# Side-chain swaps in a nanobody against a Nocardia beta-sandwich protein

## Sequences and site

Target, an LtfC/p132/Gp6 beta-sandwich domain-containing protein from Nocardia (possibly one domain of it): MVDYLGYRPNKSTIILSRSAAFTQRFEVTGTPLPNGTTSWIDIYDSDDELLTTWTATTISGTVVDYLIEPQHTEDVAVRTHANYNLYLNYPGTRLPYCWFRGPIVRE

Starting nanobody: EVQLVESGGGLVQPGGSLRLSCVGSGRTDSIVFMGWYRQAPGQEPEFLARIRWNGNTKYADSVKGRFTISRDLAKSTVYLQMDYLKPEDTAVYYCNALDAYYNSHAWGQGTQVTVSS

The predicted pose of the binder on its target:
């Protein structure tokens, strides 16, 4: 996968609810991800201050899975306004690709 | 997995300066951030500073203006420049990193900093 000028991340809303984990599968189409690919989510408050970072639980083939337990989602779930950037990074590079971004809303 | 080694600690007089280094080895392309904590005897560990994959930095209020974090990507090294040191800065200083490949934090062994006349 290569970065293209003018490309926008996929915009999507993360919904968090009290007492619930964040469980989400992200999938690429086409060529499987190289072994060693990493992914993480940077989460920001309304002042663009970084609140926390979640790392992907499993990356295999074309799939990136997140399972973030409630004890790690609570600091985000109590915020009325938060947003995130989800990055995908091929092994051996320092050029993470912002794959998804958007608001985090509380249900 | 990434391995972290600190150096640069020692004895310094109040008002003095030290520069700590943290060298990462192994799989360093998956590091999301590297940073510094310290722990004095009988105290809880205290966050000091971190620098992220994109160069963004954060400092604890207790050290803003006195400590500066920086990095040398070619050497996989992060530095903590500590100026205007005070006796209350005496502690073991630890480097840490968030490793997105192993989904875990890595920690160094620590380096002692002592500020005493």
């Amino acid at each position: 996968m290569v970065d293209y000028l003018g490309y926008r991340p996929n915009k999507s809303t993360i919904i968090l609810s009290r007492s619930a984990a964040f469980t989400q599968r992200f999938e690429v189409t086409g060529t499987p991800l190289p072994n060693g690919t990493t992914s993480w989510i940077d989460i920001y408050d309304s002042d663009d201050e970084l609140l926390t970072t979640w790392t992907a639980t499993t990356i295999s083939g074309t799939v990136v899975d997140y399972l973030i337990e409630p004890q790690h989602t609570e600091d985000v779930a109590v915020r009325t306004h938060a947003n995130y950037n989800l990055y995908l990074n091929y092994p051996g590079t320092r050029l993470p690709y912002c794959w998804f971004r958007g608001p985090i809303v509380r249900e | 997995e990434v391995q972290l080694v600190e150096s640069g600690g020692g004895l310094v007089q109040p008002g003095g300066s030290l520069r700590l280094s943290c060298v990462g080895s192994g799989r360093t392309d998956s590091i999301v951030f590297m940073g510094w904590y310290r722990q004095a005897p009988g105290q809880e560990p205290e966050f000091l500073a971190r620098i992220r994959w994109n160069g963004n930095t954060k400092y604890a209020d207790s050290v803003k203006g006195r400590f500066t974090i920086s990095r040398d990507l070619a050497k996989s090294t992060v530095y903590l420049q500590m100026d205007y040191l005070k006796p209350e800065d005496t502690a073991v200083y630890y480097c840490n990193a968030l490793d997105a490949y192993y989904n875990s934090h890595a920690w160094g062994q620590g380096t002692q900093v002592t500020v005493s006349s």

The site lay across target strands bearing Trp40, Tyr87 and the threonines Thr38, Thr53 and Thr55. It extended to Asp42, Tyr44 and a loop holding Asp48, Glu49 and Leu50. At the start, the nanobody's CDR3 covered the threonines, CDR2 reached from Trp40 to Leu50, and CDR1 met the target near Gly36, Trp40 and Gly92. Numbering is sequential along each chain and follows no antibody scheme.

Structures and outcomes were computed, not measured, with changes in binding read from how a structure predictor scored each variant's interface. A script chose the swaps, and each variant was built on and compared with the best design so far, called the parent.

## The threonine-rich strands and the aromatic patch

L98R scored far below the parent. The binder's Leu98, in CDR3, had packed against target Thr53 and Thr55, whereas the arginine variant could not be placed reliably on the target. A long, charged side chain was probably a poor substitute for a compact nonpolar one beside the threonine methyl groups.

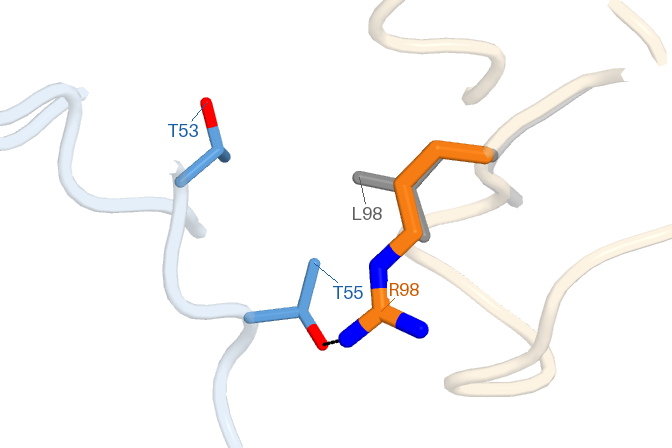
L98R beside target Thr53 and Thr55, with the old side chain in gray, the new one in orange and target residues in blue. Here and below, any dashes link polar atoms that lie close in one sampled model; only those that persist from model to model count as bonds in the text.

R27Y/T28S/L98Y also came out far behind in the prediction. In CDR1, Arg27 had hydrogen-bonded to the backbone of target Gly36, while Thr28 only grazed target Arg94. The variant had no dependable binding mode. Losing the arginine's bond or crowding the threonines with a ring at position 98 could each have contributed.

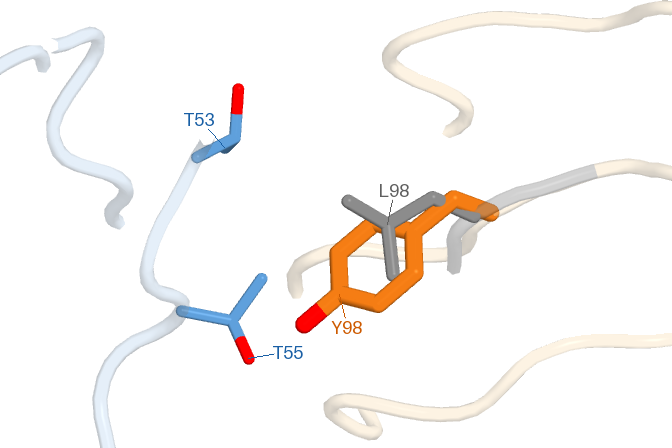
L98Y with target Thr53 and Thr55, the variant superimposed on the parent's pose.

By the score, R52F/W53N/Y101L was greatly inferior. In CDR2, Arg52 had formed a salt bridge with target Asp42, and Trp53 had rested on target Trp40, Tyr87 and Pro96. In CDR3, Tyr101 had covered target Gly36 and Thr38. A charge pair and two aromatic side chains were thus replaced together, and the uncertain model could not show which mattered.

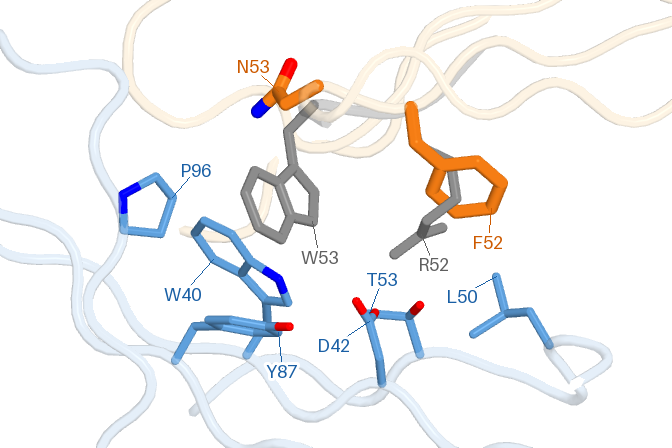
W53N and R52F overlaid on the parent's pose, with target Trp40, Asp42, Leu50, Thr53, Tyr87 and Pro96.

D29H/R52I/N103S fell far below the parent in score. Besides removing Arg52, it replaced the binder's Asp29, which had hydrogen-bonded to the backbone of target Gly92, and shortened Asn103, which had bonded to target Thr55. No trustworthy complex emerged, perhaps because polar contacts in all three CDRs were disturbed at once.

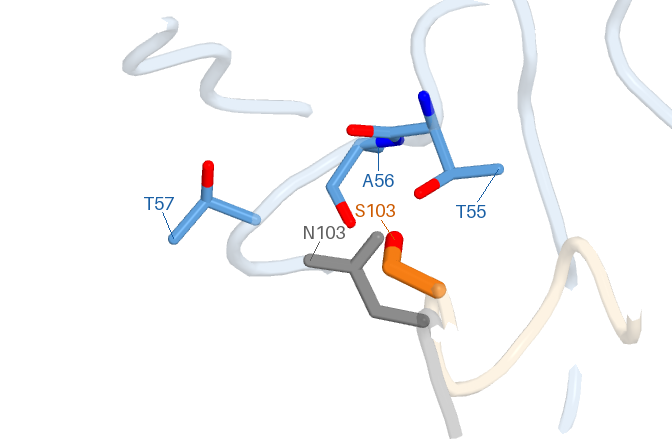
N103S near target Thr55, Ala56 and Thr57, shown in the parent's pose.

## CDR2 and the acidic edge

R52N alone scored about level with the parent. The binder gave up its salt bridge to Asp42 and its hydrogen bond to Thr53, and the shorter Asn52 only brushed target Leu50. Elsewhere, binder Arg50 gained a hydrogen bond to the Leu50 backbone, and framework Leu73 left target Arg94. The salt bridge therefore seemed dispensable, possibly because the new bond compensated. The swap was not retained here.

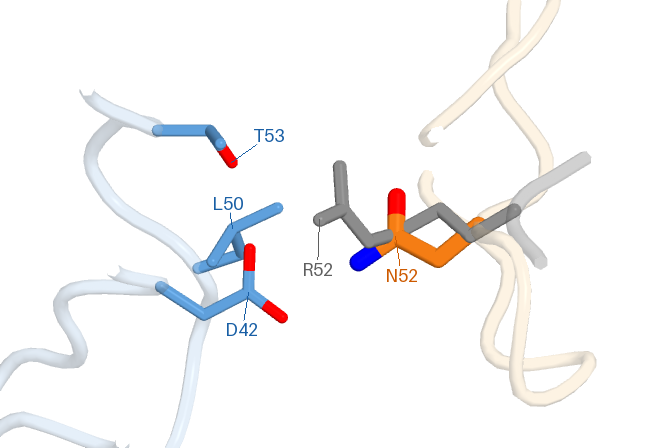
R52N with target Asp42, Leu50 and Thr53.

N56K left the score essentially unchanged. Asn56, in CDR2, had made no consistent contact, and the lysine came only marginally within reach of target Asp48. The charges were complementary, but apparently too loosely paired to matter. The starting design remained the parent.

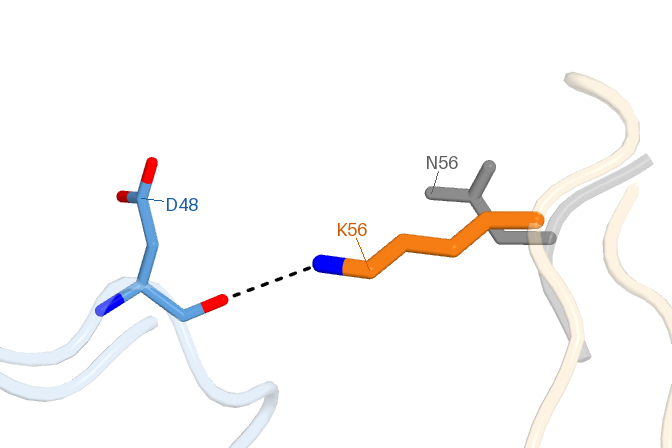
N56K with target Asp48.

## CDR3 and CDR1 across the strands

A100K came out far behind the parent in the prediction. Ala100, in CDR3, had nestled against target Thr38 and Trp40, and with lysine there the binder found no reliable placement. A spot suited to a methyl group may have offered neither room nor a countercharge for lysine.

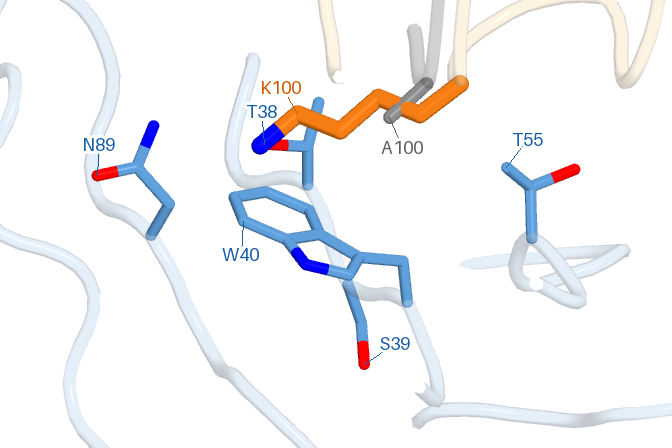
A100K superimposed on the parent's pose, among target Thr38, Ser39, Trp40, Thr55 and Asn89.

R27Y/L98M/Y101I was markedly inferior by the score. Binder Arg27 and Tyr101 had both leaned on target Gly36, while Leu98 covered Thr53 and Thr55. Methionine and isoleucine offered nonpolar surface in different shapes, but the modelled complex was too uncertain to trace the loss to any one swap.

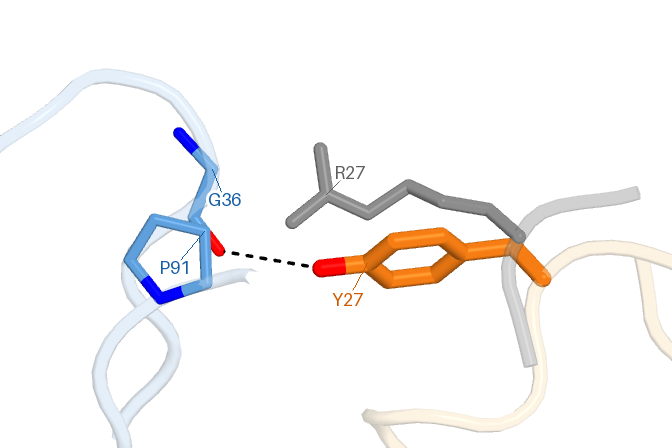
R27Y with target Gly36 and Pro91.

S30F/A100F/Y101G scored far below the parent. All three original binder residues had touched target Thr38. Two phenyl rings in place of small side chains may have overfilled that area, while glycine removed the tyrosine's packing surface and could have loosened CDR3. No credible pose was available to distinguish these possibilities.

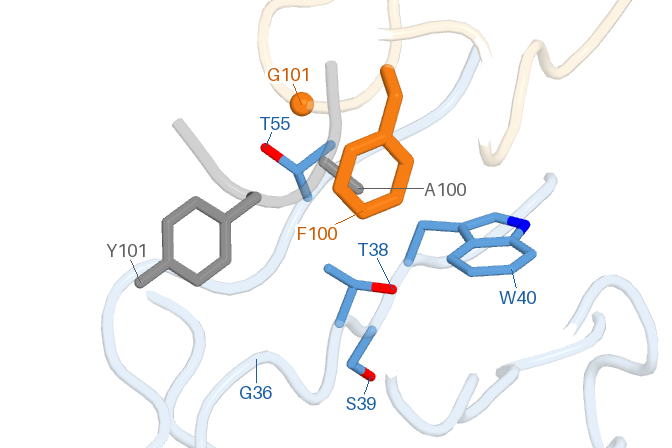
A100F and Y101G with target Gly36, Thr38, Ser39, Trp40 and Thr55.

L98Y on its own landed far behind in the prediction. The leucine's packing on target Thr53 and Thr55 gave way to an ill-defined complex. Tyrosine was therefore enough to cause a large drop without the CDR1 swaps that had accompanied it earlier, plausibly through its bulk.

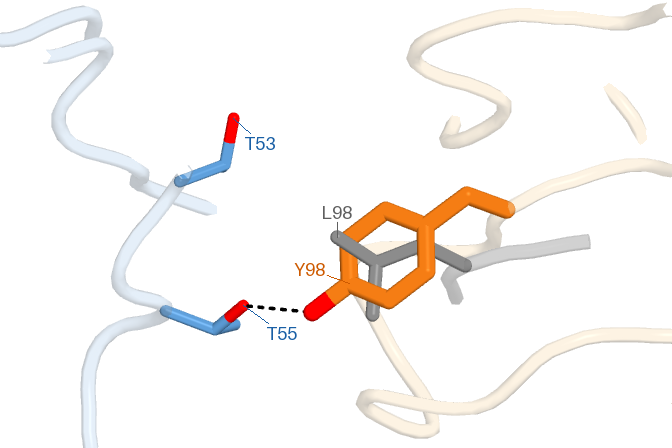
L98Y with target Thr53 and Thr55.

L98I scored below the parent, though less severely than arginine or tyrosine had. Even this isomer left the binder without a secure placement on target Thr53 and Thr55. Isoleucine branches closer to the backbone than leucine, which suggested that the position depended on shape as well as nonpolar character.

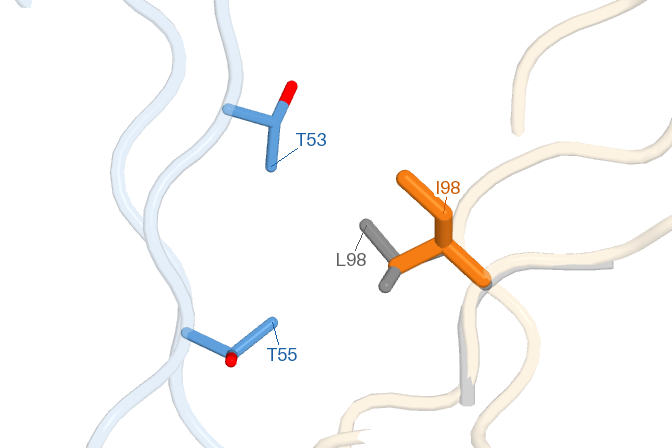
L98I with target Thr53 and Thr55.

D29Y/A100S/N103V proved far inferior by the score. It removed the binder side chains that had hydrogen-bonded to target Gly92 and Thr55, and added a hydroxyl where Ala100 had met Thr38 and Trp40. Any of these might have unsettled the interface, for which no dependable model was obtained.

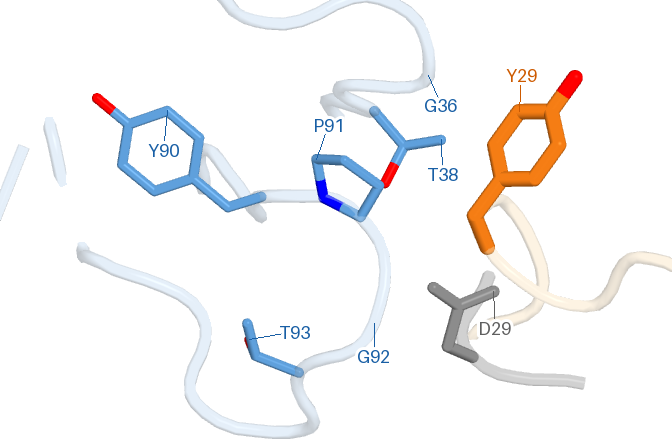
D29Y laid over the parent's pose, near target Gly36, Thr38 and Tyr90 through Thr93.

## CDR2 along the Leu50 loop

R52N/N56K/Y101L scored above the starting design and became the parent. Asn52 packed against target Leu50, while Lys56 lay on Tyr44 and formed a salt bridge with Asp48. Leu101 kept the tyrosine's contacts with target Gly36 and Thr38. Binder Phe33 also gained packing on Thr53, and Arg50 bonded to the backbone of target Leu51, while binder Arg27, Asp29 and Leu73 lost packing on Gly36, Gly92 and Arg94, respectively.

The interface thus appeared to shift toward the target's Leu50 loop. Both CDR2 swaps had been neutral singly and Y101L was never tried alone, so the gain could have come from the leucine or from the combination.

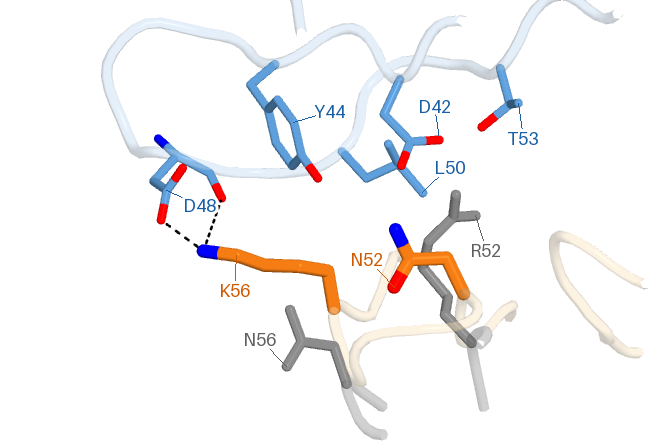
R52N and N56K with target Asp42, Tyr44, Asp48, Leu50 and Thr53.

K58R came out ahead of this new parent in the prediction and was kept. Lys58, in CDR2, had only skimmed target Leu50 and Leu51, whereas arginine packed against both. Nearby, binder Arg50 settled on Leu50, Asn52 hydrogen-bonded to Tyr44, and binder Thr57 formed a backbone-to-backbone bond with Leu50. The broad guanidinium group may have helped seat CDR2 along the loop, apparently outweighing its closeness to the like charge of target Arg79.

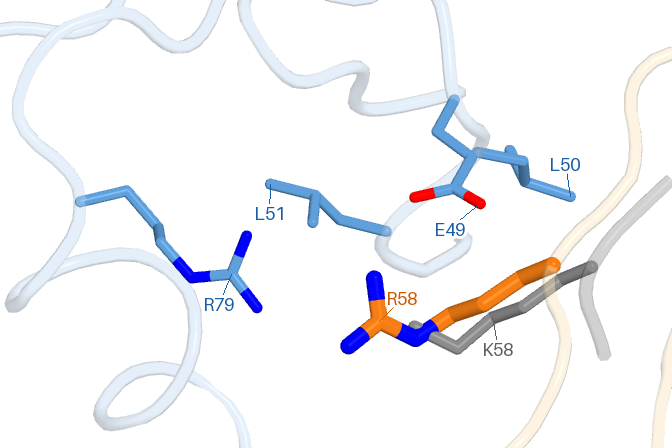
K58R with target Glu49, Leu50, Leu51 and Arg79.

## The strand face from Thr55 to Trp40

N103V was inferior to the parent by the score and was dropped. Asn103, in CDR3, had hydrogen-bonded to target Thr55, while valine made only glancing contact with Thr55, Ala56 and Thr57 of the target. Its side chain cannot partner a hydroxyl, so the lost bond was the likely cause.

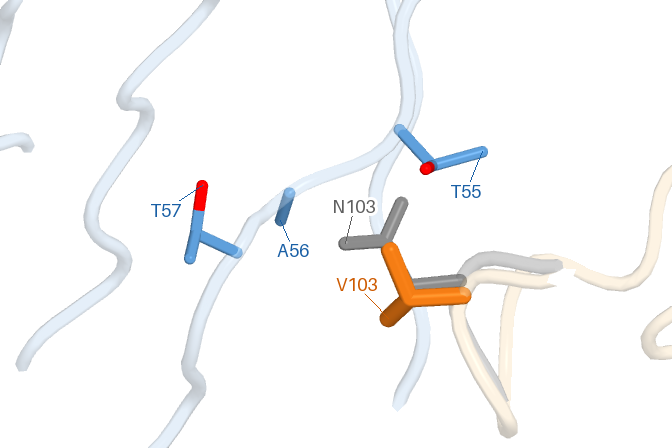
N103V with target Thr55, Ala56 and Thr57.

F33L scored above the parent and was carried forward. In CDR1, leucine packed against target Thr53, as phenylalanine had. Binder Asp29 lost its bond to the Gly92 backbone, and Val32 lost a contact with Thr53. The smaller side chain may have fitted more easily, but the contacts did not explain the gain.

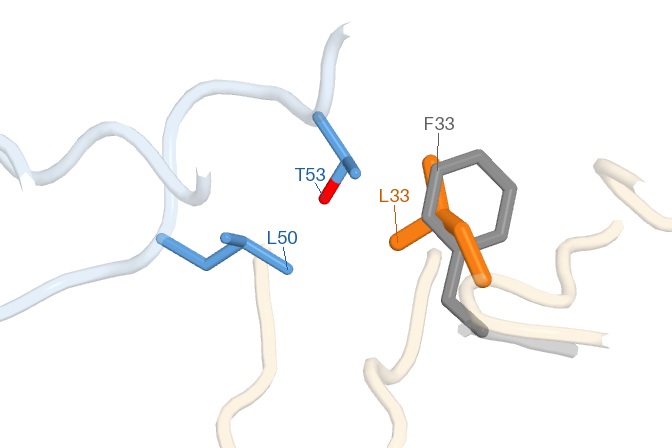
F33L with target Leu50 and Thr53.

I51S/W53L/H105Y was superior by the score, and all three swaps were kept. Binder Trp53 had covered target Trp40, Tyr87 and Pro96 and hydrogen-bonded to Asp42. Leu53 retained only the Trp40 contact, while neighbouring Asn52 gained packing on Asp42. Ser51, like the isoleucine before it, scarcely reached target Leu50, and Tyr105 in CDR3 grazed Thr53 where histidine had made no lasting contact. A smaller residue at binder position 53 may have let Asn52 approach the target, although none of these swaps was tested separately.

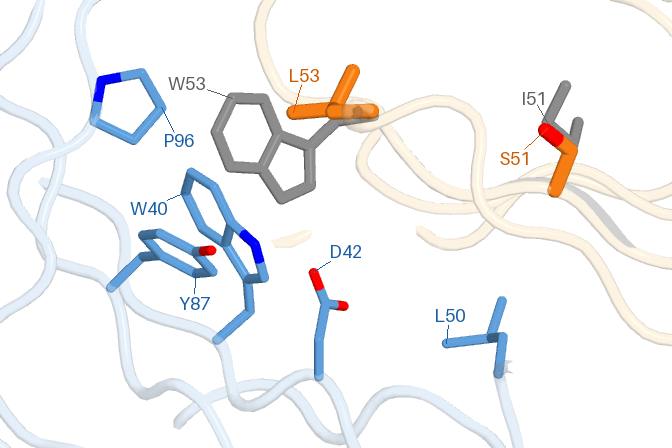
W53L and I51S with target Trp40, Asp42, Leu50, Tyr87 and Pro96.

## The whole interface

The best design carried F33L/I51S/R52N/W53L/N56K/K58R/Y101L/H105Y. It scored far above the starting nanobody, and its interface was predicted with confidence.

Final sequence: EVQLVESGGGLVQPGGSLRLSCVGSGRTDSIVLMGWYRQAPGQEPEFLARSNLNGKTRYADSVKGRFTISRDLAKSTVYLQMDYLKPEDTAVYYCNALDALYNSYAWGQGTQVTVSS

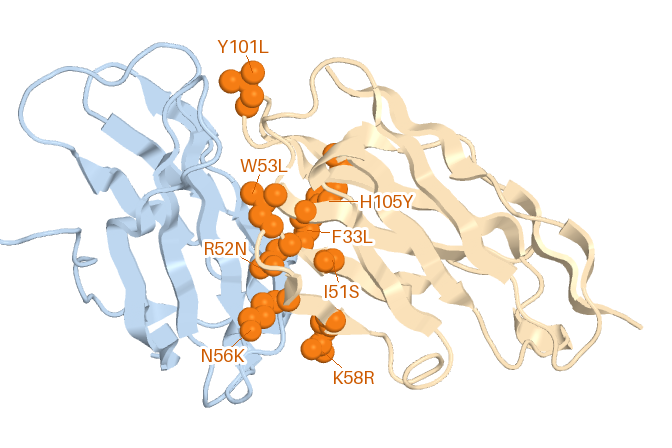
The final complex, with the target in pale blue, the binder in pale orange and side chains that differ from the start as orange spheres.

The predictions favored a binder whose CDR2 ran closely along the target's Leu50 loop. In the final model, binder Arg50 and Arg58 both packed on Leu50, with Arg50 bonding to the Leu51 backbone and Arg58 forming a salt bridge with Glu49. Binder Thr57 paired its backbone with that of Leu50. A short amide at position 52 hydrogen-bonded to target Asp42 and Tyr44, and Lys56 lay on Tyr44, although its earlier salt bridge to Asp48 was no longer seen.

Over the strands, the predictions favored small or medium nonpolar side chains: binder Val32 and Leu53 on target Trp40, Leu33 on Thr53, Leu98 on Thr53 and Thr55, Ala100 on Thr38 and Thr55, and Leu101 on Gly36 and Thr38. They also favored a hydrogen-bonding partner for Thr55, supplied by Asn103. The clearest things to avoid, each disfavored as a single swap, were arginine, tyrosine or even isoleucine at position 98, lysine at 100 and valine at 103. Overall, predicted binding was best with those three CDR3 residues preserved, compact nonpolar packing across the strands, and polar and basic CDR2 side chains along the acidic edge.